Scientist: The target is a DUF6378 domain-containing protein: MNILEQANDIVNKRSEEKERQYGPFSEGMRRAAQIASGMTGKDFCAEDMYAALVALKLSRHSYNYKEDNLLDACAYIGALDNYEKEKRDESNKG

The starting minibinder is: NSDSKPEDIIRILLRLLKNGFSPPEVVAILLIILEDMSLEDLKKILSRFRRVMSEKGKDPDFSKIPEEDFEEIEELIEEKIKERE

A model of the two together, with the target as the first chain:
Amino acid sequence: MNILEQANDIVNKRSEEKERQYGPFSEGMRRAAQIASGMTGKDFCAEDMYAALVALKLSRHSYNYKEDNLLDACAYIGALDNYEKEKRDESNKG
Amino acid sequence: NSDSKPEDIIRILLRLLKNGFSPPEVVAILLIILEDMSLEDLKKILSRFRRVMSEKGKDPDFSKIPEEDFEEIEELIEEKIKERE
Repeated sequence: MNILEQANDIVNKRSEEKERQYGPFSEGMRRAAQIASGMTGKDFCAEDMYAALVALKLSRHSYNYKEDNLLDACAYIGALDNYEKEKRDESNKG
Repeated sequence: NSDSKPEDIIRILLRLLKNGFSPPEVVAILLIILEDMSLEDLKKILSRFRRVMSEKGKDPDFSKIPEEDFEEIEELIEEKIKERE
């Protein structure tokens, strides 16, 4: 199974246990953005949190190959795309 | 008060973990917060975090958290230190 199929499984098919334990991932990212904004005095949004996680995984990969870093980056990108589509669909009634 | 900033960061980090925030949430917050911290402050944070890790079995709030979650946070702090060295 290639890395893109594995990431799809993580994001879209195997998220049940994590959502049960921690709640929906996007709610966590919104909450993380609020906390980071409060601590720094800056204005971060959920998308910034997803981007930070993607950047971390790519940075780690650039100096030490581990299959999990690329897989995690793909999963965070997929989760970000789901989040942005969900927001667009909610604002688009036509 | 610059001397209290690493202490405040560690205190907040530990409360997030105790309150069930997921590792990705904590890591994302730390990525933002640690970005502008000095090498000296990062070393203080790492030292305190390692002490918590070594004693986590004695604290019921931390004993249920997987060791790999603590190791992920430790690795992040170590990476930020390496970036400054």

Colleague: All structures and outcomes here come from comparing computed predictions, not from measurements.

Scientist: Does I9V/L76Y in the binder make the association less stable?

Colleague: Yes, it is predicted to be less stable, so the starting design remains the template. Binder Y76 settles against target L56, but V9 loses a faint contact with target M39, and salt bridges to target R31 and K42 disappear.

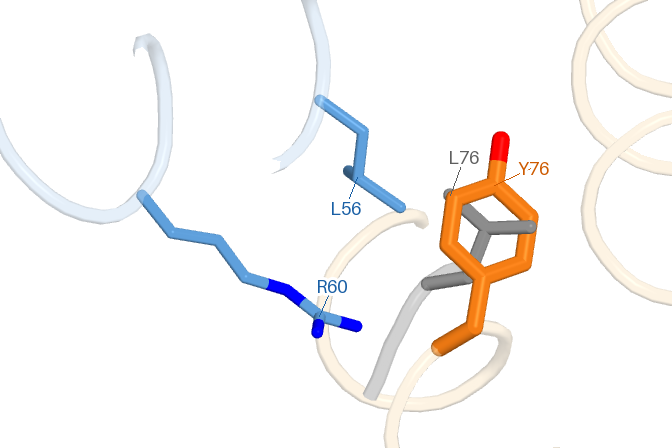
L76Y beside target L56 and R60, with the old side chain gray, the new one orange and target residues blue. Each close-up shows one of several predicted models, with close polar atoms joined by dashes; a bond that most other predictions lack is treated as absent in the text.

Scientist: Is the I12T/K80F/R84K mutant a stronger binder?

Colleague: No, it is expected to bind about as well, and the template stays. The smaller threonine meets target M39 as isoleucine does, while binder positions 80 and 84 make no lasting target contact.

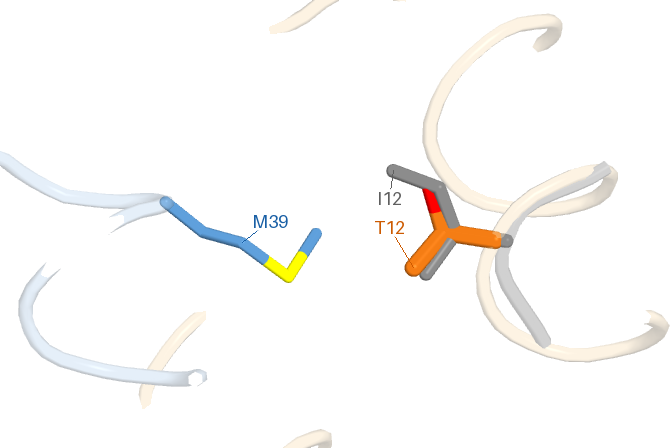
I12T beside target M39.

Scientist: Would K5R/E25P/I73L/K82R bind better or worse than the template?

Colleague: Better, by prediction, and it becomes the template. In binder helix 2, E25P trades a salt bridge with target R31 for packing across target F25, G28 and M29. A compact nonpolar ring may suit that patch, though the other three replacements, which lack steady contacts, could contribute.

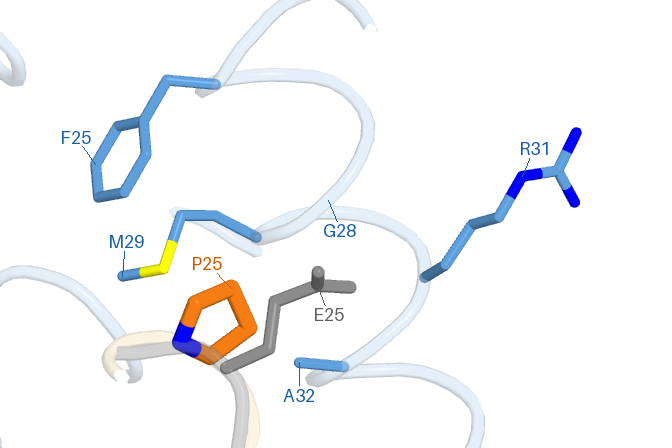
E25P among target F25, G28, M29, R31 and A32.

Scientist: Up, down or flat: how does I9L/I32L/E72Y/R82E affect binding?

Colleague: Predicted binding goes down. Binder residue 32 keeps target F44 and M49 but shifts from A36 to A52, so leucine's branching may fit less well. The other replaced positions change little in their contacts.

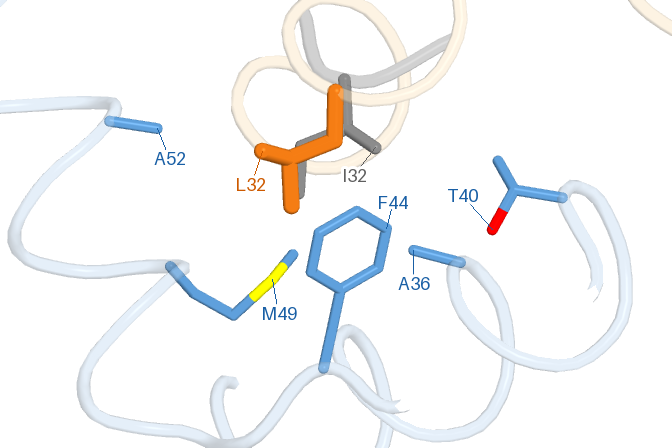
I32L among target A36, T40, F44, M49 and A52.

Scientist: Does F21Y/E79P compromise binding?

Colleague: Yes, in the model it does. Binder loop residue 21 keeps target I35 but loses R31. P79 gives up the packing and salt bridge with target R60 and may disturb helix 5, although binder E72 and E75 now pair with that arginine.

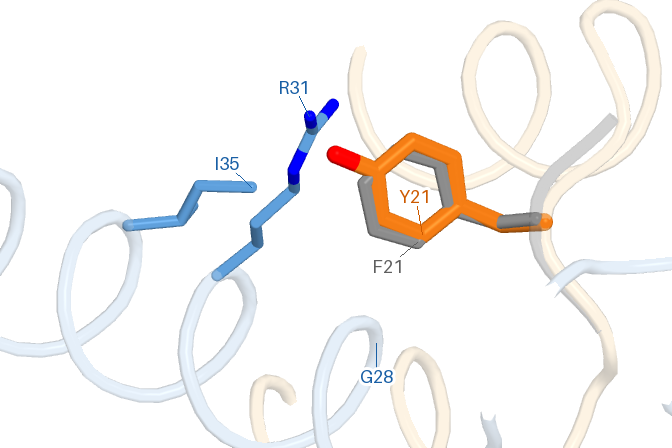
F21Y near target G28, R31 and I35.

Scientist: Is P25L/E79W predicted to bind more strongly?

Colleague: No, it appears to bind far more weakly. Binder L25 keeps proline's contacts and adds target A32, while W79 leaves target R60 for S59. The lost charge pair or the extra bulk could be responsible.

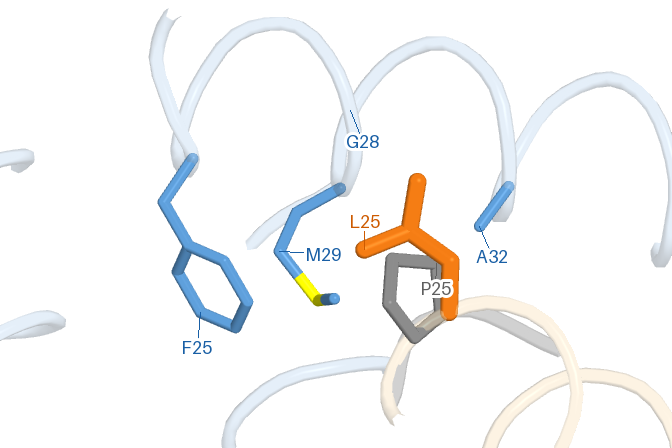
P25L against target F25, G28, M29 and A32.

Scientist: Does F21Y/L31F/L76W destabilize the association?

Colleague: Yes, the modelled association is far less stable. All three larger side chains keep their partners, yet binder P25 loses target F25, and binder E79 loses its salt bridge to target R60. Perhaps the added volume displaces neighbouring parts of the interface.

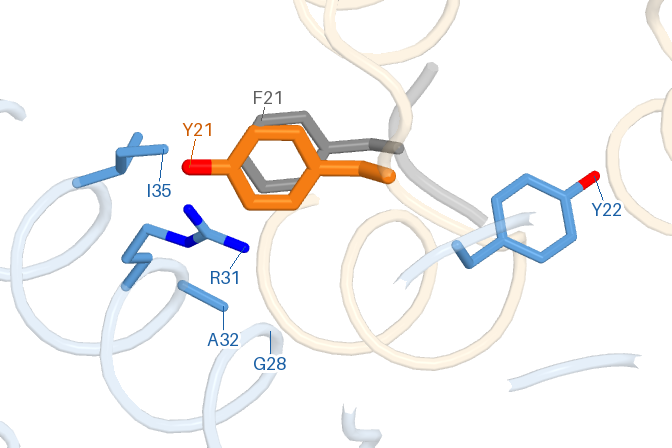
F21Y with target Y22, G28, R31, A32 and I35.

Scientist: Is F21H/I29M/R82H a stronger binder?

Colleague: No, it is predicted to be weaker. The more polar H21 holds target R31 but loses the hydrophobic I35, a possible cost. Binder M29 retains target A32, I35 and A36, and H82 has no steady partner.

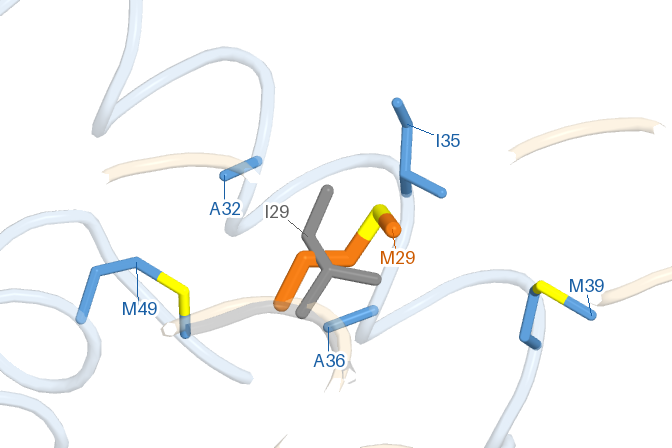
I29M among target A32, I35, A36, M39 and M49.

Scientist: Would P25A/I33K/E79F bind better or worse than the template?

Colleague: Worse, as computed. Binder F79 spreads over target L56, S59, R60 and Y63 but cannot form a salt bridge. Binder A25 only grazes the patch proline covers, and K33 puts a charge beside the nonpolar target M39. Any of these could hurt.

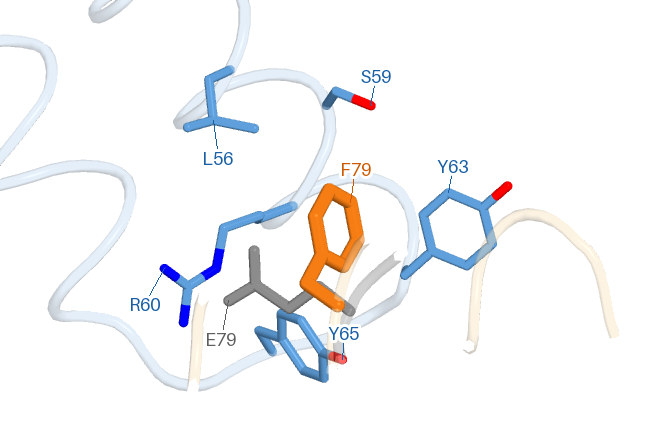
E79F near target L56, S59, R60, Y63 and Y65, with the old binder laid onto the new pose.

Scientist: Does L16T/G20N/P25Y send binding up or down, or leave it flat?

Colleague: Down, in the prediction. Binder Y25 keeps proline's partners, but the shorter, polar T16 only brushes target I35, and binder loop residues 20 and 22 lose touch with target Y22. That thinner packing may explain it.

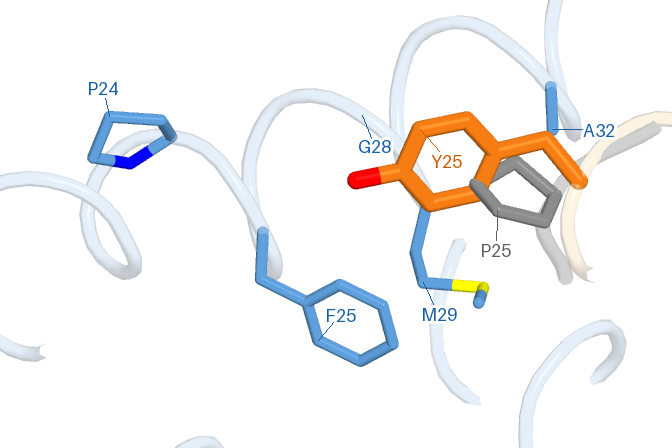
P25Y beside target P24, F25, G28, M29 and A32.

Scientist: Does I12T/F21L/D41E compromise binding?

Colleague: No, it is a predicted improvement and becomes the template. Binder L21 rests on target G28, where phenylalanine lies on R31 and I35. Binder T12 firms up a marginal contact with target M39, and E41 has no steady partner. Since I12T also appears in an earlier neutral mutant, a better fit by leucine is plausible, though not isolated.

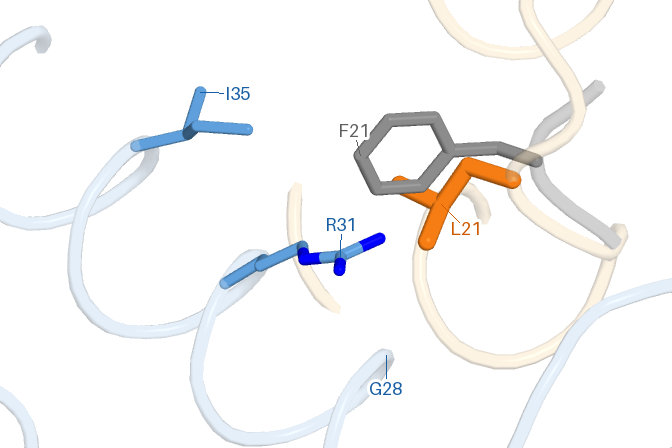
F21L near target G28, R31 and I35.

Scientist: Is I29M/E79P predicted to bind more strongly?

Colleague: No, it looks far weaker. Binder M29 loses target A32, and P79 again abandons target R60. Proline has no charge to offer that arginine and no backbone hydrogen to sustain a helix, but the flexible methionine may share the blame.

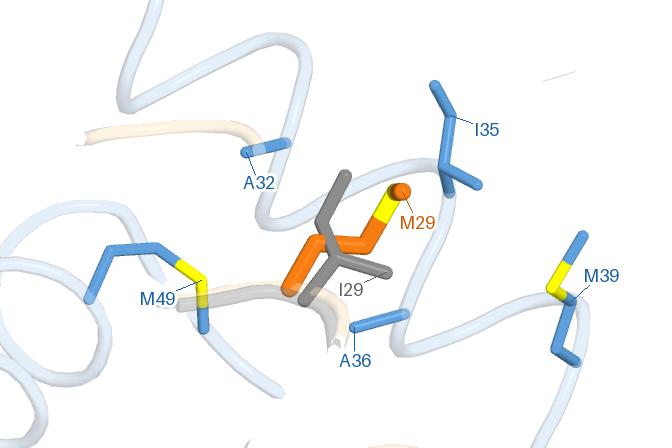
I29M beside target A32, I35, A36, M39 and M49.

Scientist: Does L16A/E75F make the association less stable?

Colleague: No, it is predicted to be more stable, and both replacements join the template. Binder F75 lies against target R60, where glutamate has no steady contact, and binder E79 gains packing and a hydrogen bond with target Y63. Aromatic rings pair well with arginine, which may outweigh binder A16 drawing back from target I35.

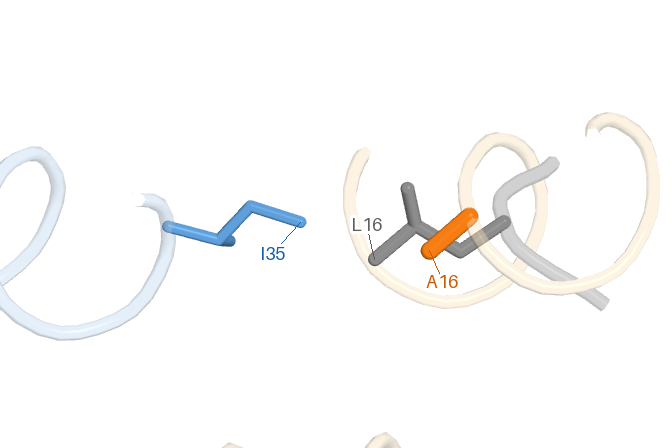
L16A beside target I35.

Scientist: Is P25A/L31V/I32V/E79D a stronger binder?

Colleague: No, it is expected to be weaker. Binder A25 keeps only target G28, V31 retains target A52 and L56, and V32 loses target A36. Binder D79 keeps the negative charge but seems too short, losing target R60 and only skimming Y63.

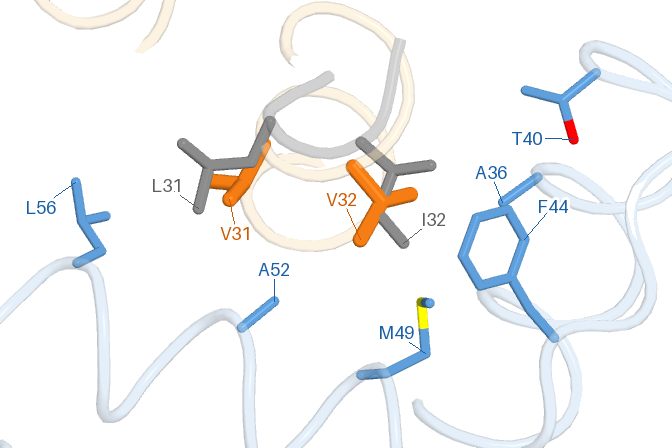
I32V and L31V among target A36, T40, F44, M49, A52 and L56.

Scientist: Would L31V/I32V alone bind better or worse than the template?

Colleague: Neither; predicted binding is about the same, and the template stays. The valines still cover target F44, M49 and A52, though not A36 or L56. This points to P25A, E79D or both as the source of the previous loss.

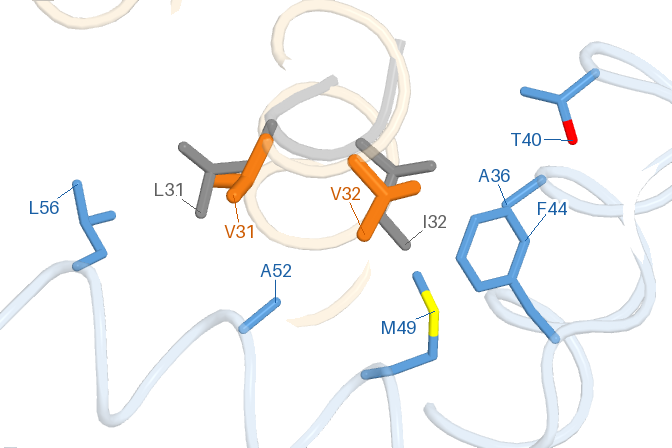
I32V and L31V with target A36, T40, F44, M49, A52 and L56.

Scientist: Up, down or flat for L31F/I33L/F75L/L76A?

Colleague: Modelled binding is down. Binder F31 adds target A55, while L33 and L75 keep target M39 and R60, respectively. However, binder A76 no longer reaches target L56, and binder E79 loses target Y63. Those losses, or the missing ring at 75, may matter more than the gain.

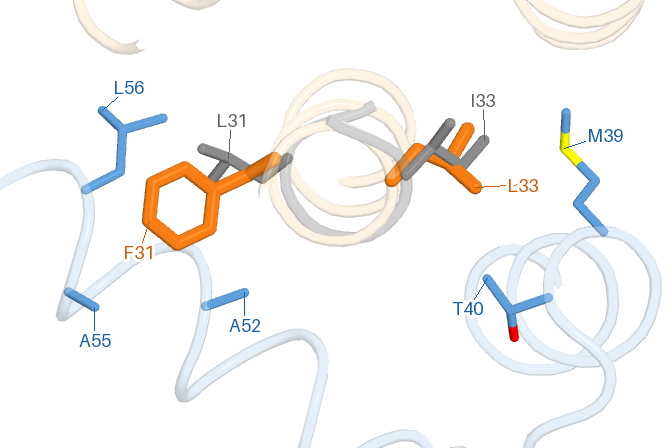
L31F and I33L near target M39, T40, A52, A55 and L56.

Scientist: Which design is best overall?

Colleague: The one carrying K5R/I12T/L16A/F21L/E25P/D41E/I73L/E75F/K82R. Its interface is confidently modelled, and it is predicted to bind far better than the start: NSDSRPEDIIRTLLRALKNGLSPPPVVAILLIILEDMSLEELKKILSRFRRVMSEKGKDPDFSKIPEEDFEELEFLIEEKIRERE

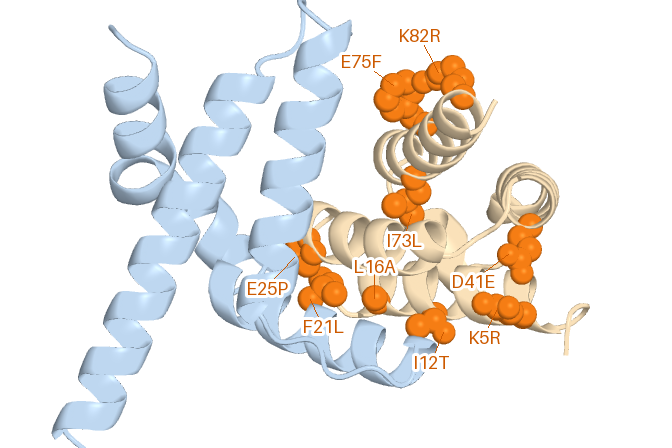
The final complex, with the target pale blue, the binder pale orange and side chains that differ from the start as orange spheres.

Scientist: What does this target want from a binder?

Colleague: The predictions favor a compact, nonpolar face on binder helix 2: P24 and P25 against target F25, I29 on target A32, I35 and A36, and I33 on target M39. Aliphatic residues at binder 31 and 32 cover target F44, M49 and A52, with valines tolerated. Nearby, binder L21 meets target G28 and R31, and binder D36 pairs with target K42. On helix 5, they favor F75 and E79 around target R60 and Y63, with L76 on target L56.

They disfavor mutants that replace binder P25 or E79, or that carry tyrosine or histidine at 21, methionine at 29, phenylalanine at 31 or an aromatic at 76. Because the replacements come in groups, each single-position preference remains an inference.